# Reading a nanobody interface on Entamoeba profilin

A tyrosine sits in a loop of Entamoeba profilin, our target, within a site made largely of helices and loops. What does such a surface want from a nanobody? Every structure and binding effect here is computed, and none is measured.

Target sequence: MTWQEYVDVELIGSGYCKSAVIIGMDGTENAVSLHCHLEKNEIANLISLFGDSKKRQTGMKIKLKGTGCIIQYGGDRTITAMSEKEDEGFVIVKTKQVIIVATYGDYMKEEQCLLVVEKLADYLIQKGF

Starting nanobody: QWQLVESGGGLVQAGGSLRLSCTASGFTFSDATMGWYRQTAGNEREWVAFINPLGNTNYADSVEGRFTISRDNAKNTVYLQMNSLKPEDTAVYYCAAYLIEEDSPLLTHYWGQGTPVTVSS

Co-folded model of the target and the binder:
């Protein structure tokens, strides 16, 4: 399965992720759906957040997809955030080699989006990623 | 044993309409996200539309506003209403089903055999 197939089939195909991107720890977008492109500075900031727990505390601001967002949970491998307009939520999960970013909104629930992304992360870790 | 049976494909003139159907068995249809993919010759499959168990829909940009996905849980059937068809919509259309299962590392997914759609100018 290619990186783009992980996005299109496992994330988007679940029905609980509106858009998604998988980012390498070198800052490249390994795969992206429509409407989930991140700017280089946003990617660099995401990588740095996982390296420093003080930067990912609840209430801190980050920029995603050109939009200001508020961190709602900042764990060791998992960050959740909500756009300031509260119209799009973000689930961000780190493995050893990649960061998976997925969005949800409207009638999609955070719980199901998080479950889908966490399951993919566990699978990638098992595969050595 | 699970099964996905697609129907409704065929030949249609540009600007016309087709309705694809996919009837499912062998899994809990109401718990599945149902969707459609398409594949043109020499290209990878691309997703077209999905509808989750809650009825939320998502569409590829190339079809949004022209295609409508719907489901009938009583008939275990998902539909794709394709309007304002263009020659670029010519492809084999595949029904797909995805289930979240706690004991599986990835989504459990099922694929149909595909139904060809040809849109002539």
């Amino acid at each position: 399965m290619t990186w783009q197939e992980y996005v299109d089939v496992e994330l988007i195909g679940s029905g609980y992720c509106k858009s998604a991107v998988i980012i390498g720890m070198d800052g490249t977008e390994n795969a992206v759906s429509l409407h989930c492109h991140l700017e280089k500075n946003e990617i660099a900031n995401l990588i740095s957040l996982f390296g420093d727990s003080k930067k990912r505390q609840t209430g801190m601001k980050i920029k995603l997809k050109g939009t200001g967002c508020i961190i709602q949970y900042g764990g060791d491998r998992t960050i959740t955030a909500m756009s300031e307009k509260e119209d799009e939520g973000f689930v961000i999960v780190k493995t050893k080699q990649v960061i998976i970013v997925a969005t949800y909104g409207d009638y999609m629930k955070e719980e199901q989006c998080l479950l889908v992304v966490e399951k993919l992360a566990d699978y990638l870790i098992q595969k050595g990623f | 044993q699970w099964q996905l049976v697609e129907s409704g494909g065929g030949l249609v003139q540009a600007g016309g309409s087709l309705r694809l159907s996919c009837t499912a068995s062998g899994f809990t249809f109401s718990d599945a996200t149902m969707g459609w993919y398409r594949q043109t010759a020499g290209n990878e499959r691309e997703w077209v539309a999905f509808i989750n168990p809650l009825g939320n829909t998502n569409y590829a940009d190339s079809v949004e506003g022209r295609f409508t996905i719907s489901r009938d849980n009583a008939k275990n059937t998902v539909y794709l209403q394709m309007n304002s068809l263009k020659p670029e919509d010519t492809a084999v259309y595949y029904c797909a089903a995805y289930l979240i299962e706690e004991d599986s590392p990835l989504l459990t997914h099922y694929w149909g055999q595909g139904t060809p759609v040809t849109v002539s100018s």

Numbering runs sequentially along each chain, without an antibody scheme. All changes are to the binder.

## 1. T33Q

In CDR1, T33 touches target S14 and G15 and hydrogen-bonds to the S14 backbone. Does T33Q impair binding?

Yes, predicted binding is severely impaired, and no reliable pose emerges. Glutamine is probably too long for this close approach to the backbone. The start remains the current lead.

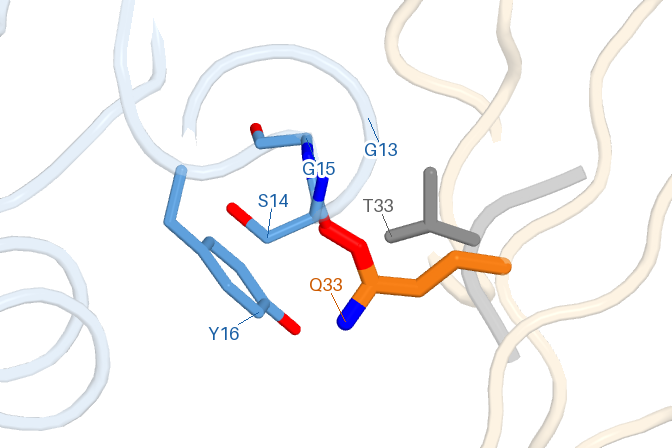
T33Q beside target S14 and G15, with the old side chain gray, the new one orange and target residues blue. The close-ups each come from a single predicted structure, whose polar contacts are dashed; the description keeps to bonds found in a majority of the models.

## 2. F50E and L106N

F50 in CDR2 rests on target I12 and G13, and L106 in CDR3 on target E10 and Y123. What verdict describes the predicted effect of F50E with L106N?

Decline. The drop is steep, and the binder cannot be placed with confidence. Losing hydrophobic cover is a plausible cause, though we cannot apportion the blame.

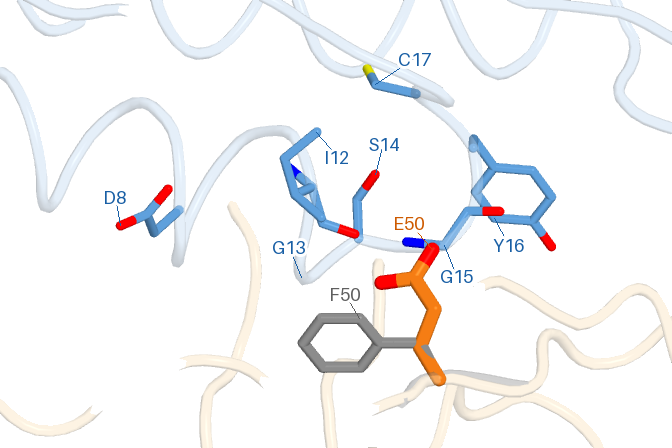
F50E, laid onto the earlier design's pose, near target I12 and G13.

## 3. Y98I and S104D

In CDR3, Y98 contacts target V9 and G13, while the S104 backbone bonds to target K119. Do Y98I and S104D make a stronger binder than the current lead?

Yes, stronger in prediction, and both carry forward. I98 keeps only G13, and D104 keeps the backbone bond. Binder H109 gains contact with target V9, and binder N56 bonds to the target's D106 backbone. Aspartate may suit the nearby lysine, but neither change is tested alone.

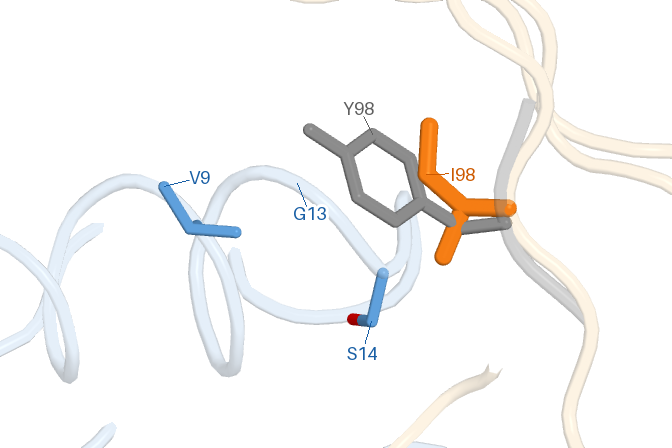
Y98I near target V9, G13 and S14.

## 4. I100L

I100 in CDR3 now nestles among target Y16, L115, V116 and K119. Does I100L weaken the interaction?

Yes, the modelled interaction weakens, so isoleucine stays. Leucine keeps the helix contacts but loses Y16, suggesting that the position of the side chain's branch matters.

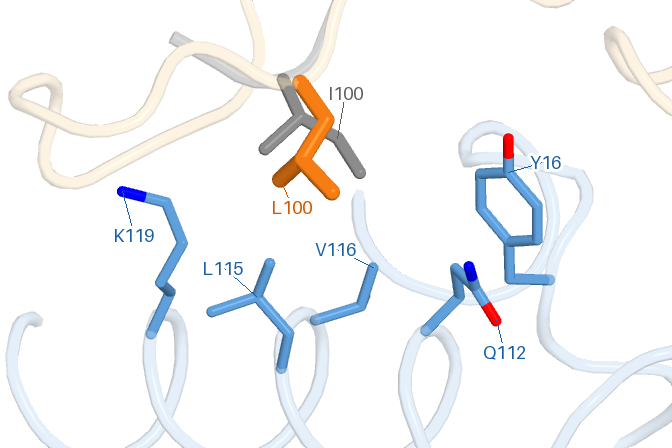
I100L among target Y16, L115, V116 and K119.

## 5. E102L

E102 in CDR3 only grazes target K119. Does E102L hurt or help?

Neither: predicted binding is about the same, and E102 stays. Leucine reaches target L115, but this contact may be too peripheral to matter.

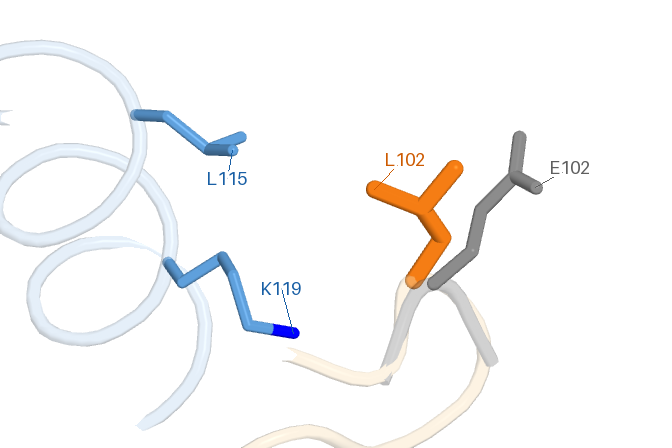
E102L beside target L115 and K119.

## 6. H109F

H109 in CDR3 lies against target V9 and hydrogen-bonds to target E10. Is binding impaired by H109F?

Yes, it is predicted to suffer. Phenylalanine retains V9 but cannot bond to E10, and binder I98 loses target G13. Histidine, which we keep, seems useful for its polar ring.

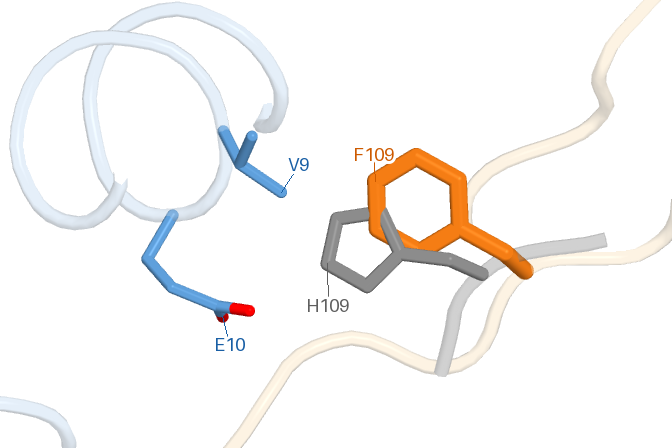
H109F beside target V9 and E10.

## 7. L54E

L54 in CDR2 leans on target K109. What is the computed consequence of L54E?

Improvement. E54 joins the current lead, lying against target Y16 and hydrogen-bonding to it, although binder N56 loses its bond to target D106. A carboxylate likely suits this neighbourhood of tyrosine and lysine better than leucine does.

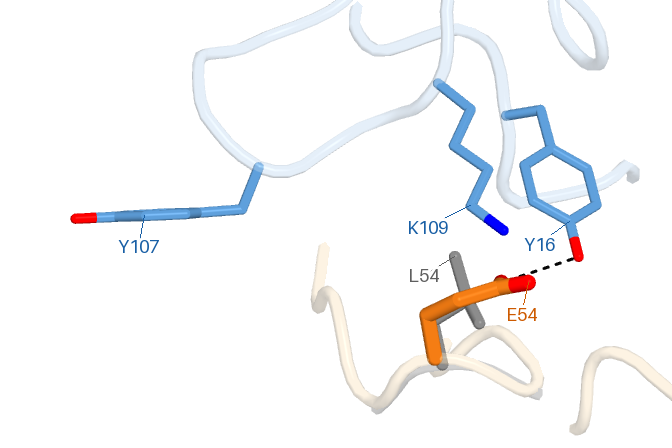
L54E near target Y16, Y107 and K109.

## 8. N56Y

N56 in CDR2 now contacts target M108. Is the N56Y variant a stronger binder than the current lead?

No, it is predicted to be weaker. Tyrosine keeps M108, and binder N52 and E54 gain target Y107. However, N52 loses target Y16, while binder N58 and D61 lose their bonds to target K18 and H35. These losses may outweigh the gains.

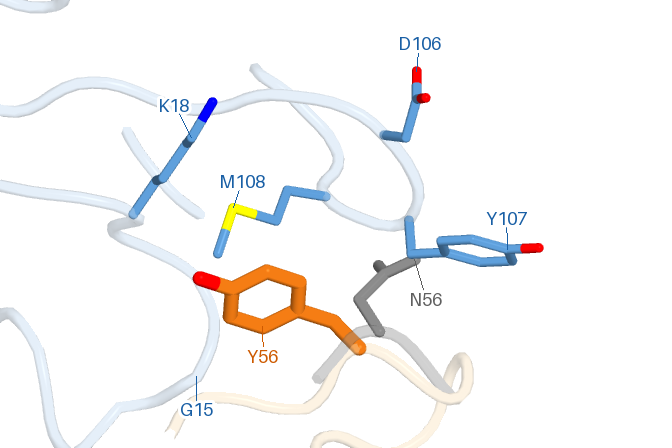
N56Y near target D106, Y107 and M108.

## 9. D104F

D104 in CDR3 bonds to target K119 through its own backbone. Does D104F weaken the interaction?

Yes, the computed interaction is weaker, so D104 stays. The backbone bond survives and binder N56 gains target Y107, so the contacts do not explain this. Losing negative charge near the lysine is one possibility.

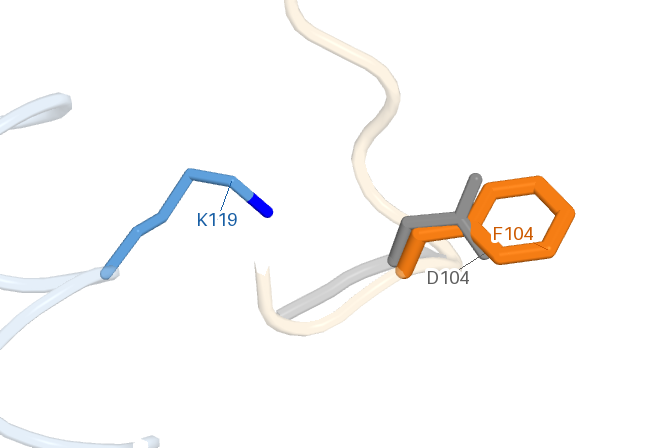
D104F beside target K119.

## 10. I100L

With E54 now in the binder, I100 still touches target Y16, L115, V116 and K119. Does I100L hurt or help in this setting?

It hurts predicted binding badly. Leucine loses both Y16 and V116, strengthening the inference that isoleucine's shape fits here.

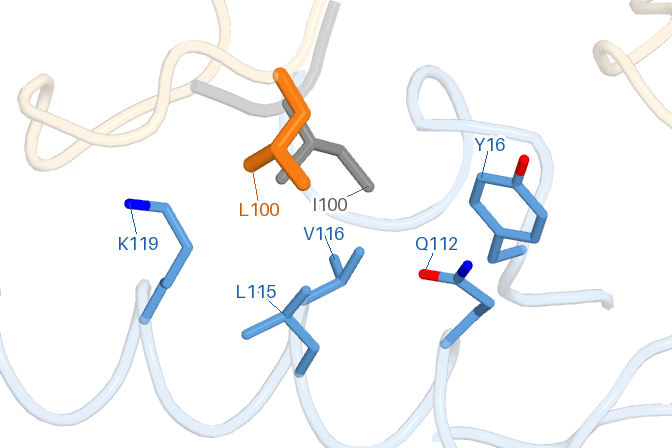
I100L among target Y16, L115, V116 and K119.

## 11. N56D and I100M

N56 meets target M108, while I100 spans target Y16 and the helix bearing V116. Do N56D and I100M together impair binding?

Yes, modelled binding is impaired, and neither is kept. D56 contacts target Y107 instead, M100 loses Y16 and V116, and binder P53 also loses Y16. The resemblance to leucine points toward methionine, but N56D may contribute.

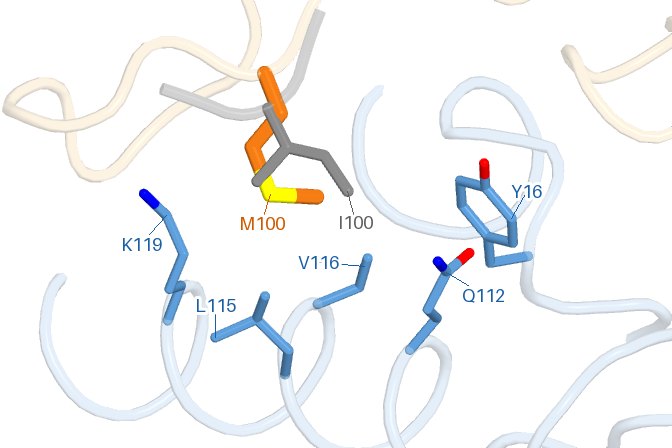
I100M among target Y16, L115, V116 and K119.

## 12. N52F and L107I

N52 in CDR2 touches target G15 and Y16 and bonds to the G15 backbone. L107 in CDR3 touches target E10 and S14, its backbone bonding to E10. Which word sums up the prediction for N52F with L107I?

Decline, and a large one. No dependable pose remains to inspect. Either a bulky ring or a relocated branch could disrupt the fit.

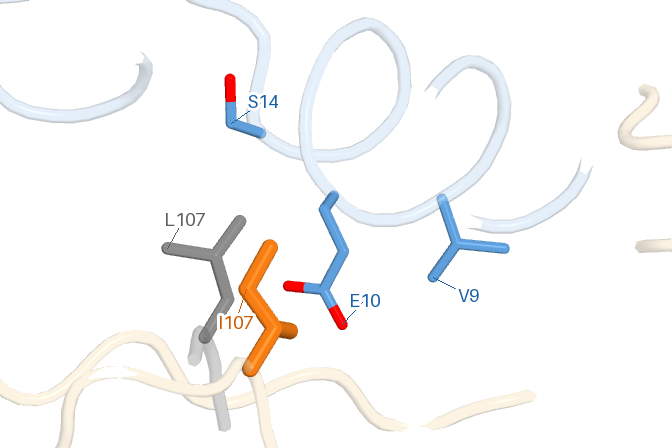
L107I near target V9, E10 and S14.

## 13. N52S

The current lead still has N52 against target G15 and Y16. Does N52S give a stronger binder?

No, a far weaker one in prediction. Serine touches G15 but loses the hydrogen bond and Y16, probably for lack of reach. Binder I98 also loses target G13, and new contacts from binder E54 and N56 to target Q112 and Y107 do not compensate.

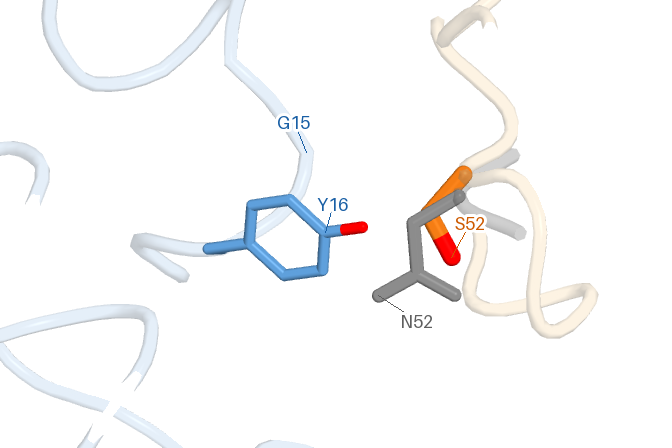
N52S beside target G15 and Y16.

## 14. N56G

We return to N56, resting on target M108. Does N56G weaken the interaction?

No, the predicted interaction tightens, and G56 is carried forward. Glycine only brushes target D106 and Y107, but binder N52 gains a bond to the Y107 backbone. Glycine's flexibility may help CDR2 settle; that bond alone is insufficient, since it also appears with N56Y.

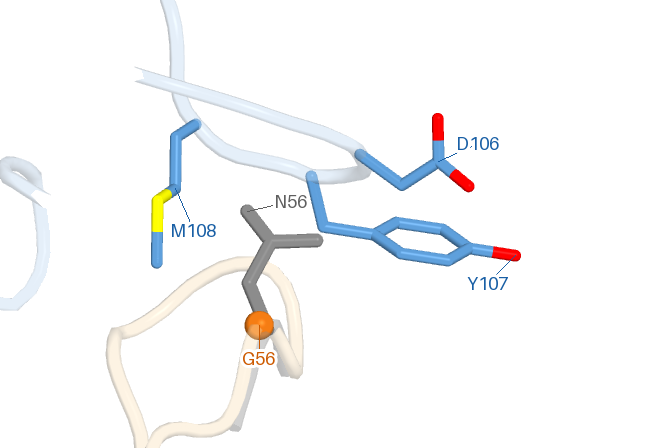
N56G near target D106, Y107 and M108.

## 15. G56F and N58Q

G56 skims target D106 and Y107. N58, also in CDR2, touches target K18 and bonds to the C17 and K18 backbones. Do G56F and N58Q hurt or help?

Neither, by prediction, so the current lead stands. F56 covers target D106, Y107 and M108, while Q58 keeps K18 but loses C17. Among other shifts, binder Y37 and E54 gain hydrogen bonds and N52 loses its bond to Y107. Gains and losses plausibly cancel.

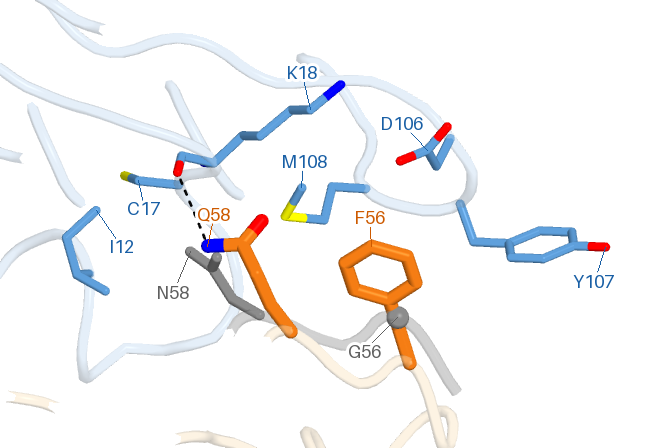
G56F and N58Q near target C17, K18, D106, Y107 and M108.

## What does this target want?

The best design carries L54E, N56G, Y98I and S104D. It is predicted to bind far better than the start, with a confidently modelled interface.

Final nanobody: QWQLVESGGGLVQAGGSLRLSCTASGFTFSDATMGWYRQTAGNEREWVAFINPEGGTNYADSVEGRFTISRDNAKNTVYLQMNSLKPEDTAVYYCAAILIEEDDPLLTHYWGQGTPVTVSS

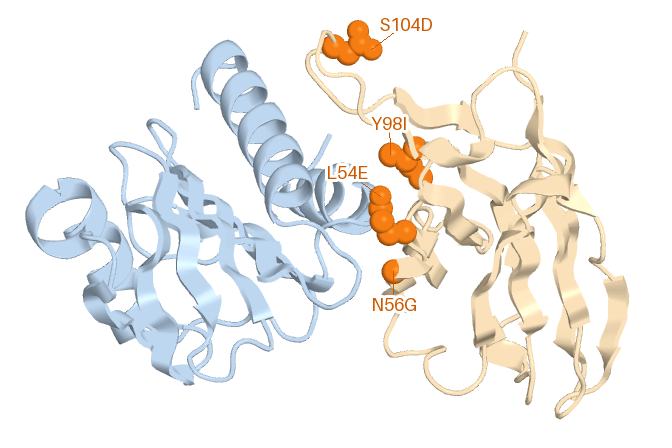
The final complex, with the target pale blue, the binder pale orange and side chains that differ from the start as orange spheres.

The predictions favor surrounding target Y16 and its neighbouring backbone with well-fitted binder residues: compact threonine at 33, hydrogen-bonding asparagine at 52, glutamate at 54, and isoleucine at 100 bridging to the helix. They also favor histidine at 109 for target E10, and I98 with D104 as a pair. Glycine does well at 56, although phenylalanine is tolerated alongside Q58. Hydrophobic F50, L106 and L107 appear worth keeping, on the evidence of paired changes only.

They disfavor glutamine at 33, serine at 52, leucine at 100, tyrosine at 56 and phenylalanine at 104 or 109. On this surface, shape and well-placed polar groups appear to matter more than added hydrophobic bulk.